# Fitting a minibinder to an arabinanase domain protein

The surface covered by this binder was a patch of strands and loops, where aromatic and aliphatic side chains lay among aspartates and an arginine from a nearby helix. It belonged to an extracellular endo-alpha-(1->5)-L-arabinanase C-terminal domain-containing protein from Alphaproteobacteria.

The target sequence, possibly one domain of that protein: MGRLSHHVARLAILPLAALLAAATPAEERAAALSGTWTVDLRVDLADEPYSQPMVLSIAADGAITGSFYNSEILAGRAGSAQGRTCVAFRTTDGQGLYHTSACLVDGKMVGQTWAEGRNFVLPWTATRG

The starting design, a 63-residue minibinder: MTIEDVEEMIKLASKKAMPLAIHYFLQQTLRAMKRRGGDGRANEEEEAILRQLLREMEEWLAQ

Folding the sequences together gives this model.
Amino acid sequence: MGRLSHHVARLAILPLAALLAAATPAEERAAALSGTWTVDLRVDLADEPYSQPMVLSIAADGAITGSFYNSEILAGRAGSAQGRTCVAFRTTDGQGLYHTSACLVDGKMVGQTWAEGRNFVLPWTATRG
Amino acid sequence: MTIEDVEEMIKLASKKAMPLAIHYFLQQTLRAMKRRGGDGRANEEEEAILRQLLREMEEWLAQ
């Protein structure tokens, strides 16, 4: 009775702990990236505050839906390599394409946006919320 | 246009969430005007840029 119950309790603890620890890398990636981010778009950090929302929904297969700068994300992918978890995606303002890439660094998104037709790159940071 | 005029354009672009390119070039032009100094008025090159950006802002608002 007690010996069997003790071994069953150990086995039950292991399976429960394994299940709780068994979030897949894809699920962890989706959780780490998905949600609303406030993107700081100041050209100089001494300027008046200027930010825009980036809303990401990351699927398990890495596909991105959502918006940035009130524009629908047209195509995008999340990926992880070399200890970094990143996104890359496209949006448009109706006049040209914007290409964004960003990676998680210490709970923030650090990235940049390339305005292809206007010929600039703007580095930025973003925080959750 | 003056520095104050450009600052008002930037406030409008921000409030209306105008395209990033408009906001970016307004900010870059403002920085150039401040760095050059003088009487706080756009020079000929800055004025041309600002006039084009104003047209783009007006077109965007008219959509």

The binder had three helices and met the target mostly through the second helix and the loop leading into it. Each mutant was built from the best design so far, the incumbent, and compared with it. All structures here were computed, so every effect on binding is a prediction rather than a measurement.

## 1. Met18Leu, Ala21Ile and Arg31Ala

The binder's Met18, in the loop, made a backbone hydrogen bond to target Tyr69. On helix 2, Ala21 made another to target Tyr98 and lay against Arg118 and Phe120, while binder Arg31 formed a salt bridge with target Asp44.

The mutant ranked far worse and could not be placed reliably on the target. Crowding at position 21 or the lost charge pair may have contributed, but the mutations could not be separated.

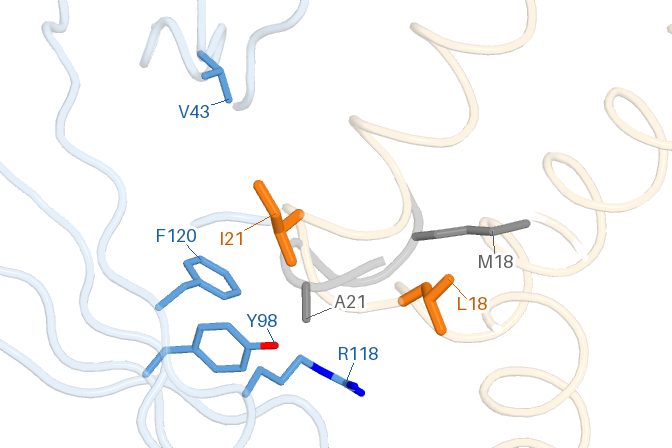
Ala21Ile and Met18Leu, with old side chains in gray, new ones in orange, and target Val43, Tyr98, Arg118 and Phe120 in blue. Here and below, any dashes link polar atoms that lie close in one sampled model; the discussion ignores those that don't recur across predictions.

## 2. Pro19Lys and His23Ile

Pro19 in the binder's loop rested against target Asp93, and His23 on helix 2 against target Tyr50.

This pair scored far below the incumbent, leaving no dependable model of the complex. Proline restricts the backbone, so its removal may have loosened the loop, although the histidine replacement could also have mattered.

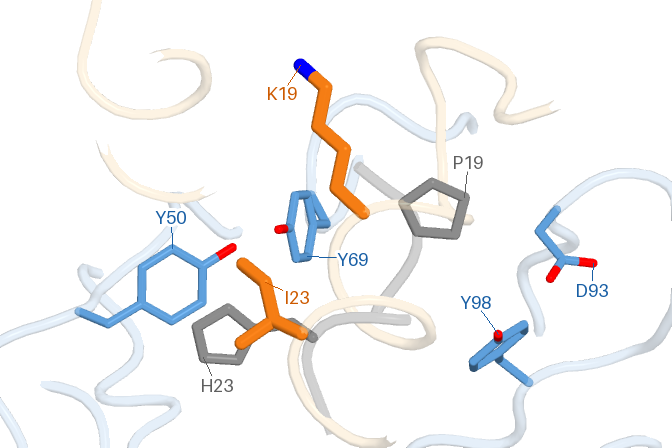
Pro19Lys and His23Ile with target Tyr50, Tyr69, Asp93 and Tyr98.

## 3. Ala17Leu, Pro19Arg and Glu56Pro

The binder's loop residue Ala17 only grazed target Gln52, Tyr69 and Asn70. Binder Pro19 touched target Asp93, and Glu56 on helix 3 formed a salt bridge with target Arg118.

The mutant was predicted to bind worse. The binder shifted, with Leu17 meeting a patch that included target Tyr69, Asp93 and Tyr98, and Arg19 lying against target Tyr69. The salt bridge disappeared, as did the backbone hydrogen bonds from binder Met18 and Leu20 to target Tyr69. Those losses probably outweighed the new packing.

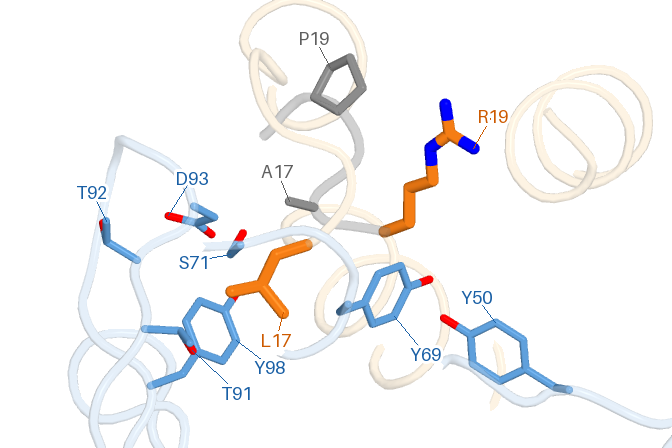
Ala17Leu and Pro19Arg, with the old binder laid onto the new pose, near target Tyr69, Asp93 and Tyr98.

## 4. Ser14Lys

Ser14, on the binder's first helix, sat against target Tyr50.

Lysine ranked better and was carried forward. It kept that contact and added a hydrogen bond to the backbone of target Pro49, probably because its longer side chain could reach a carbonyl that serine could not.

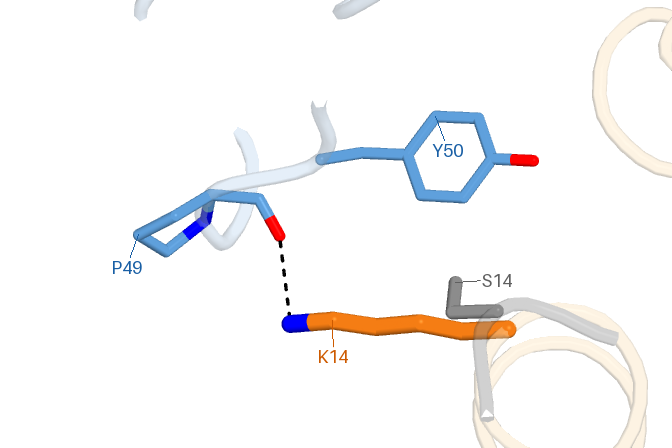
Ser14Lys beside target Pro49 and Tyr50.

## 5. Tyr24Met

On binder helix 2, Tyr24 lay across a hydrophobic cluster of target Val43, Phe120 and Leu122.

The mutant was predicted to bind far worse. Methionine still reached Val43 and Phe120 but lost Leu122, and an extra salt bridge from binder Arg31 to target Asp47 did not compensate. These modest contact changes did not explain so large a drop.

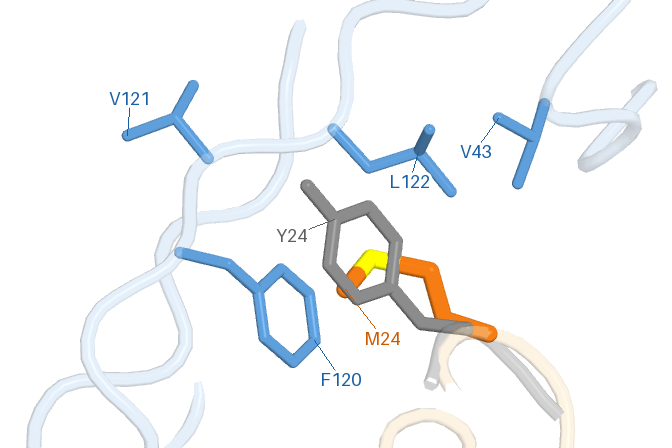
Tyr24Met with target Val43, Phe120, Val121 and Leu122.

## 6. Phe25Pro, Gln27Val and Arg31Lys

Along binder helix 2, Phe25 touched target Arg118 and Phe120, Gln27 touched target Val43, and Arg31 lay against Val43 while pairing with target Asp44.

The combination scored above the incumbent and replaced it. Pro25 kept only the Arg118 contact, Val27 stayed on Val43, and Lys31 formed salt bridges with both target Asp44 and Asp47. Binder Pro19 and Ala21 also gained contact with target Gln95 as some nearby packing was lost. A nonpolar partner for Val43 and fuller charge pairing were plausible benefits, but no mutation could be credited alone.

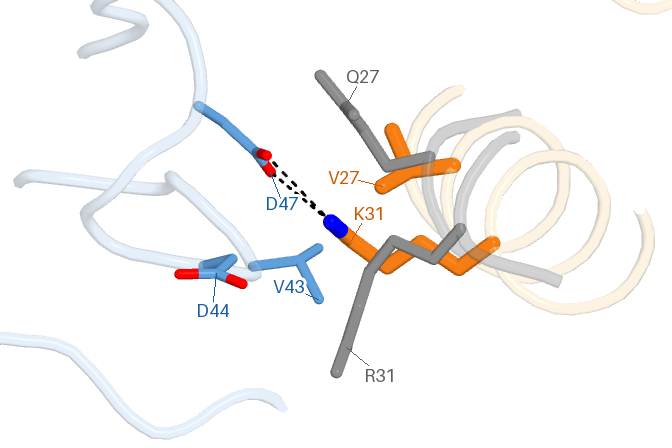
Arg31Lys and Gln27Val near target Val43, Asp44 and Asp47.

## 7. Ala62Lys

Ala62, near the end of binder helix 3, had no lasting contact with the target.

The mutant ranked about level with the incumbent, so alanine stayed. Lysine found no steady partner either, as expected away from the interface.

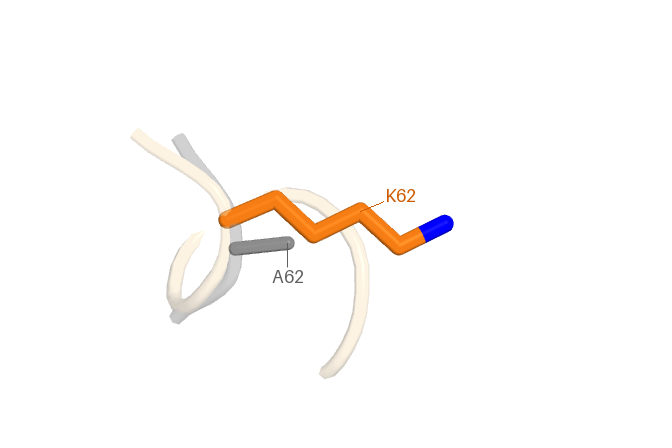
Ala62Lys, with no target residue close enough to draw.

## 8. Leu20Val and Ile22Gln

At the start of binder helix 2, Leu20 nestled among target Tyr69, Tyr98, Thr113, Phe120 and Leu122. Binder Ile22 touched target Gln95.

The mutant scored far below the incumbent, and its position on the target was uncertain. The shorter, branched valine may have underfilled this largely hydrophobic pocket, though the polar glutamine could have shared the blame.

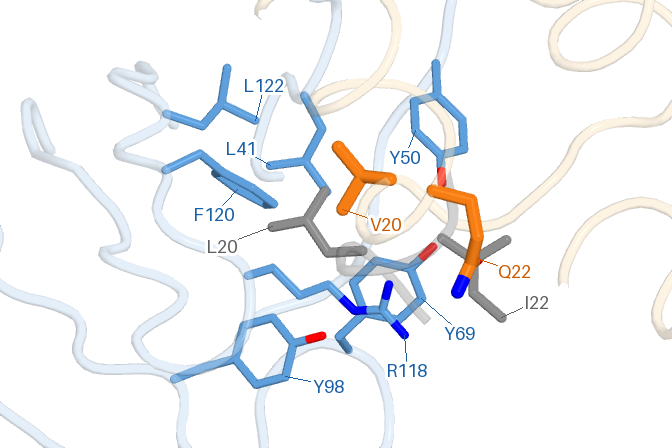
Leu20Val and Ile22Gln with target residues including Tyr69, Tyr98, Phe120 and Leu122.

## 9. Ala21Phe, His23Leu and Lys31His

Binder Ala21 touched target Gln95 and Tyr98, with backbone hydrogen bonds to Tyr98 and Arg118. Binder His23 met target Tyr50, and Lys31 paired with target Asp44 and Asp47.

Predicted binding was about the same, and the incumbent stayed. Phe21 extended to target Gly96 and Gly117, Leu23 kept the Tyr50 contact, and His31 traded the salt bridges for a hydrogen bond to Asp47. Binder Lys14 lost its hydrogen bond and Leu20 some packing, so gains and losses may have cancelled.

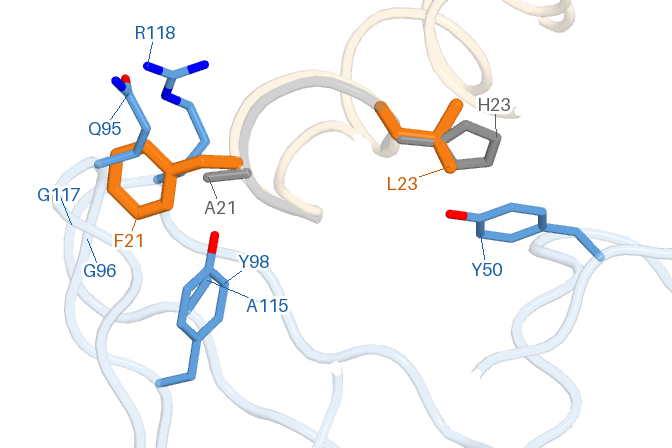
Ala21Phe and His23Leu with target residues including Tyr50, Gln95, Tyr98 and Arg118.

## 10. Leu20Phe and Glu56Ser

Binder Leu20 occupied the pocket around target Tyr69 and Tyr98, while Glu56 paired with target Arg118.

Together the mutations ranked far worse. Phe20 retained most of the pocket contacts and made a backbone hydrogen bond to Tyr69, but lost target Leu122. Ser56 had no steady partner. An awkwardly fitting ring, the missing salt bridge or both could have been responsible.

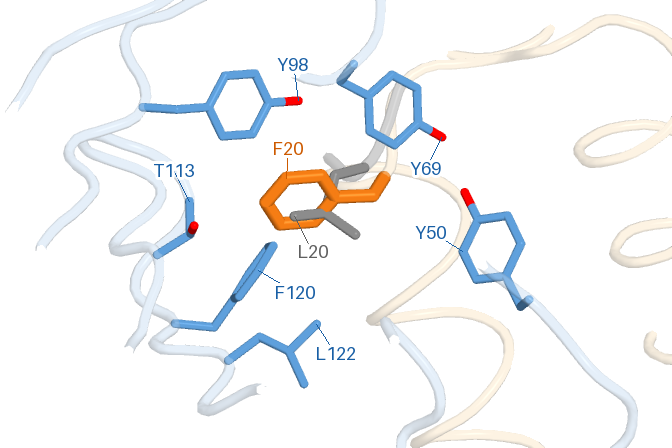
Leu20Phe among target Tyr50, Tyr69, Tyr98, Thr113, Phe120 and Leu122.

## 11. Ala17Ile and Pro25Ile

Binder Ala17 only brushed target Tyr50, Gln52 and Tyr69, and binder Pro25 leaned on target Arg118.

This mutant was predicted to bind better and became the incumbent. Ile17 settled against Tyr69, Ile25 kept the Arg118 contact, and binder Ala21 regained its packing against target Arg118 and Phe120. Isoleucine probably covered the tyrosine ring better than alanine, and removing a proline may have steadied helix 2.

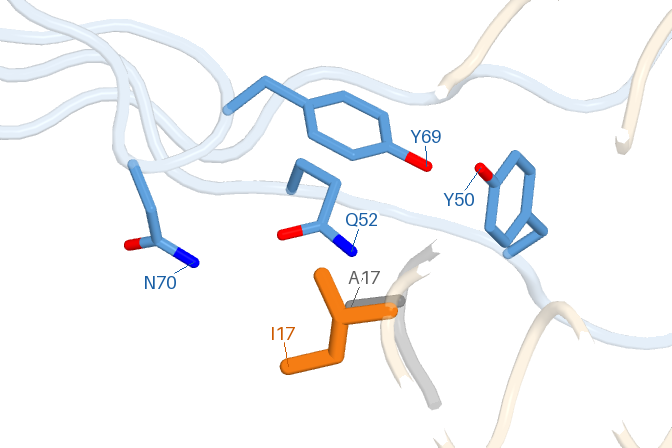
Ala17Ile beside target Tyr50, Gln52, Tyr69 and Asn70.

## 12. Ile17Ala

This mutation returned binder Ile17, which lay against target Tyr69, to alanine while leaving Ile25 in place.

It ranked worse, so isoleucine stayed. Alanine scarcely reached target Gln52 and Tyr69. As a lone change, it showed that Ile17 contributed in its own right, most likely through nonpolar contact with the ring.

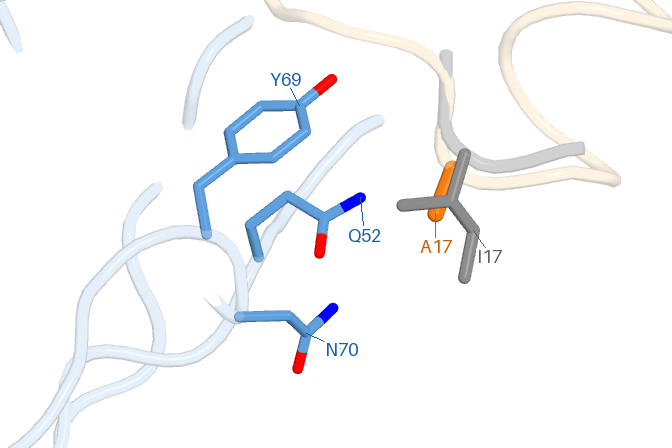
Ile17Ala beside target Gln52, Tyr69 and Asn70.

## 13. Met18Tyr, Leu20Tyr and Ala21Arg

Binder Met18 and Ala21 made backbone hydrogen bonds to target Tyr69 and Tyr98, respectively. Between them, Leu20 touched both tyrosines along with target Leu41 and Thr113.

The mutant scored far below the incumbent and had no trustworthy placement. Larger side chains may have overcrowded this stretch, and Arg21 would have brought positive charge near target Arg118.

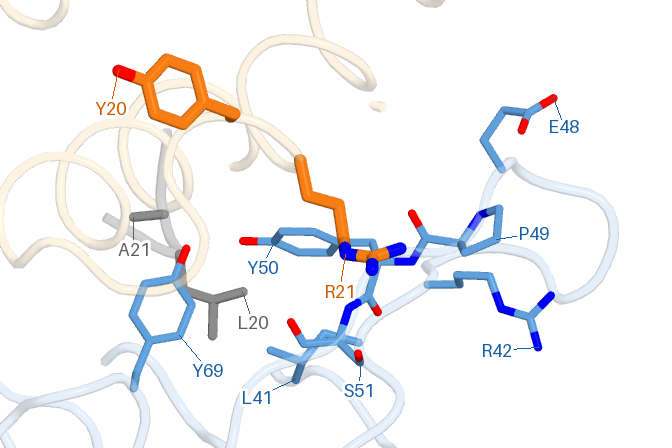
Leu20Tyr and Ala21Arg, laid onto the earlier design's pose, with target residues including Leu41, Tyr50 and Tyr69.

## 14. Lys14Trp and Pro19Tyr

Binder Lys14 touched target Tyr50 and hydrogen-bonded to the Pro49 backbone, while binder Pro19 met target Asp93.

Predicted binding was far worse, and no convincing bound arrangement emerged. Tryptophan probably could not reproduce lysine's hydrogen bond, and the loop had again lost its proline. Either might have been enough.

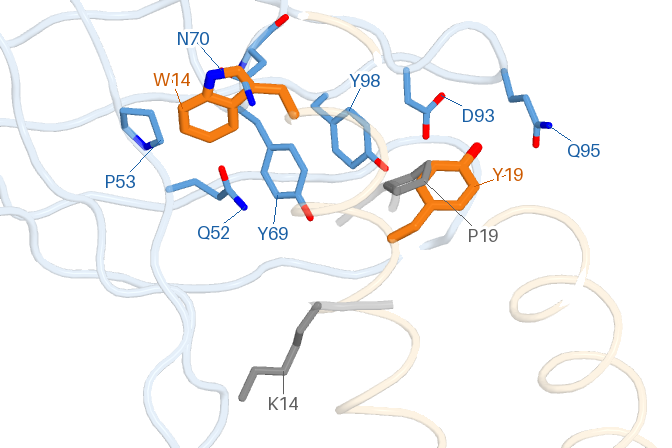
Lys14Trp and Pro19Tyr, laid onto the earlier design's pose, with target residues including Gln52, Tyr69 and Asp93.

## 15. Leu20Trp and Lys31Tyr

Binder Leu20 sat among target Leu41, Tyr69, Tyr98 and Thr113. Binder Lys31 touched target Val43 and paired with Asp44 and Asp47.

The mutant ranked far worse. Trp20 reached further, to target Phe68, Leu122 and Trp124, while Tyr31 hydrogen-bonded to Asp47 but formed no salt bridge. Binder Ala21 and Tyr24 each lost some packing. The bulky indole may have displaced its neighbors, and losing the charge may have added to the cost.

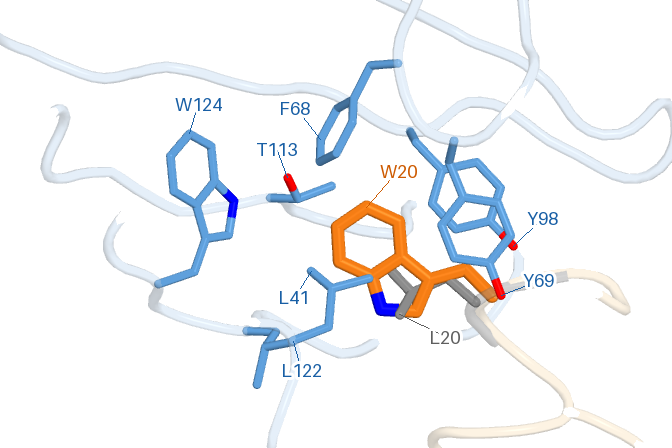
Leu20Trp among target Leu41, Phe68, Tyr69, Tyr98, Thr113, Leu122 and Trp124.

## 16. Pro19Phe

Here the binder's Pro19, resting against target Asp93, was changed alone.

Phenylalanine scored far below it, and the complex could not be modeled with confidence. Lysine, arginine and tyrosine had also appeared here in losing mutants, suggesting that proline's compact ring held the loop in a shape suited to the target.

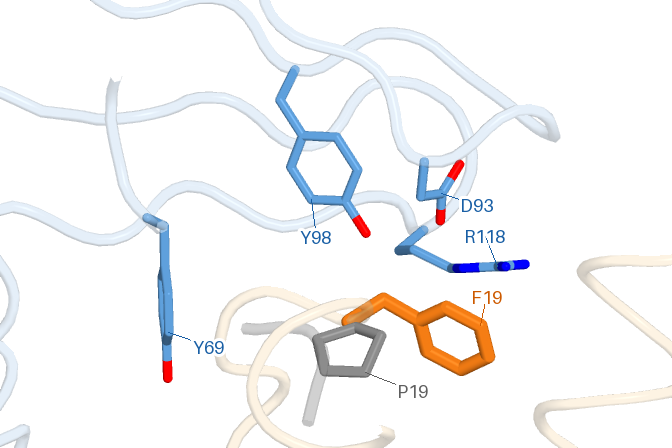
Pro19Phe with target Tyr69, Asp93, Tyr98 and Arg118.

## 17. His23Tyr

His23 on binder helix 2 lay against target Tyr50.

The tyrosine mutant was predicted to bind better and took over as incumbent. It kept the Tyr50 contact, packed against target Leu41 and hydrogen-bonded to that residue's backbone. The longer, hydroxyl-tipped side chain probably spanned a gap that histidine could not.

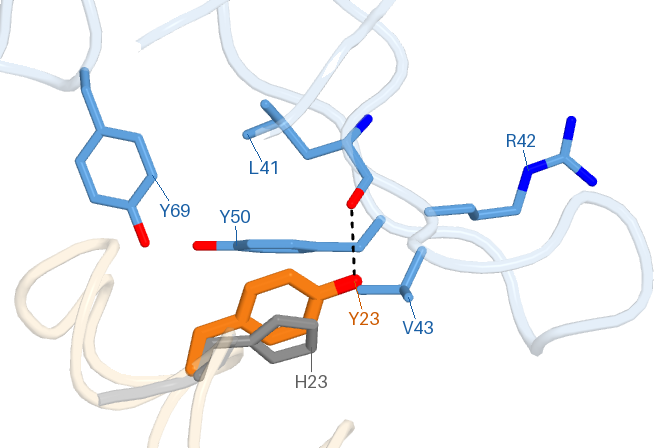
His23Tyr with target Leu41, Arg42, Val43, Tyr50 and Tyr69.

## 18. Tyr24Val

Binder Tyr24 still covered target Val43, Phe120 and Leu122.

Valine ranked about the same, and tyrosine was retained. Val24 touched only Phe120, which binder Ile25 now also reached. Valine thus gave up more contact than methionine had, without the penalty. The surrounding binder residues had changed in between, but the contacts left the difference unexplained.

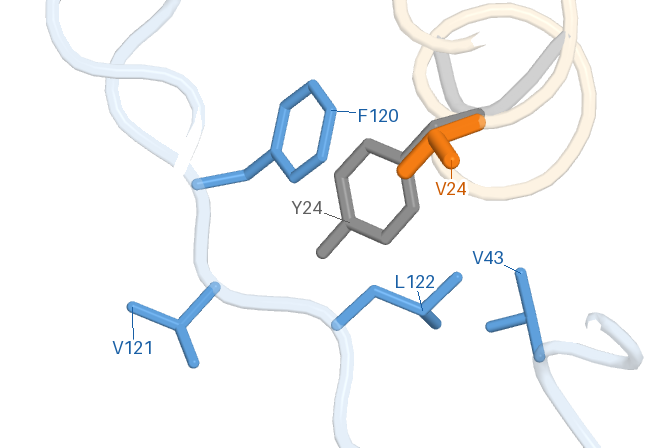
Tyr24Val with target Val43, Phe120, Val121 and Leu122.

## What this target wants from a binder

The best design was mutant 17, which ranked far better than the start. It carried Ser14Lys, Ala17Ile, His23Tyr, Phe25Ile, Gln27Val and Arg31Lys, and its interface was predicted with confidence.

Its sequence: MTIEDVEEMIKLAKKKIMPLAIYYILVQTLKAMKRRGGDGRANEEEEAILRQLLREMEEWLAQ

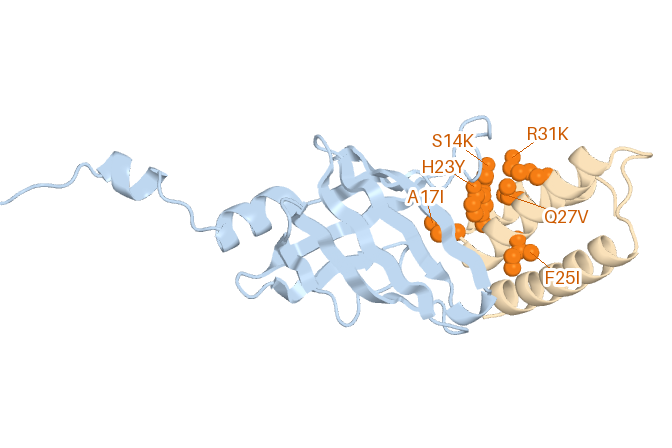
The final complex, with the target in pale blue, the binder in pale orange and side chains that differ from the start as orange spheres.

At the center of the interface, the predictions favored binder Pro19 against target Asp93, binder Leu20 in the pocket around target Tyr69 and Tyr98, and backbone hydrogen bonds to those tyrosines from binder positions 18 and 21. Around this core, single mutations supported a long hydrogen-bond donor at binder position 14 for the target's Pro49 backbone, isoleucine at 17 for target Tyr69, and tyrosine at 23 for target Leu41 and Tyr50.

With support only from combined mutations, the predictions also favored nonpolar side chains at binder positions 25 and 27, lysine at 31 near target Asp44 and Asp47, and glutamate at 56 opposite target Arg118.

They argued against replacing binder Pro19, and against methionine at 24, although valine was tolerated there. Every mutant with a smaller or an aromatic residue at 20 ranked far worse, though each carried other mutations too. Extra contacts alone did not ensure better predicted binding, and the clearest gains came from side chains that reached a little further while leaving the core in place.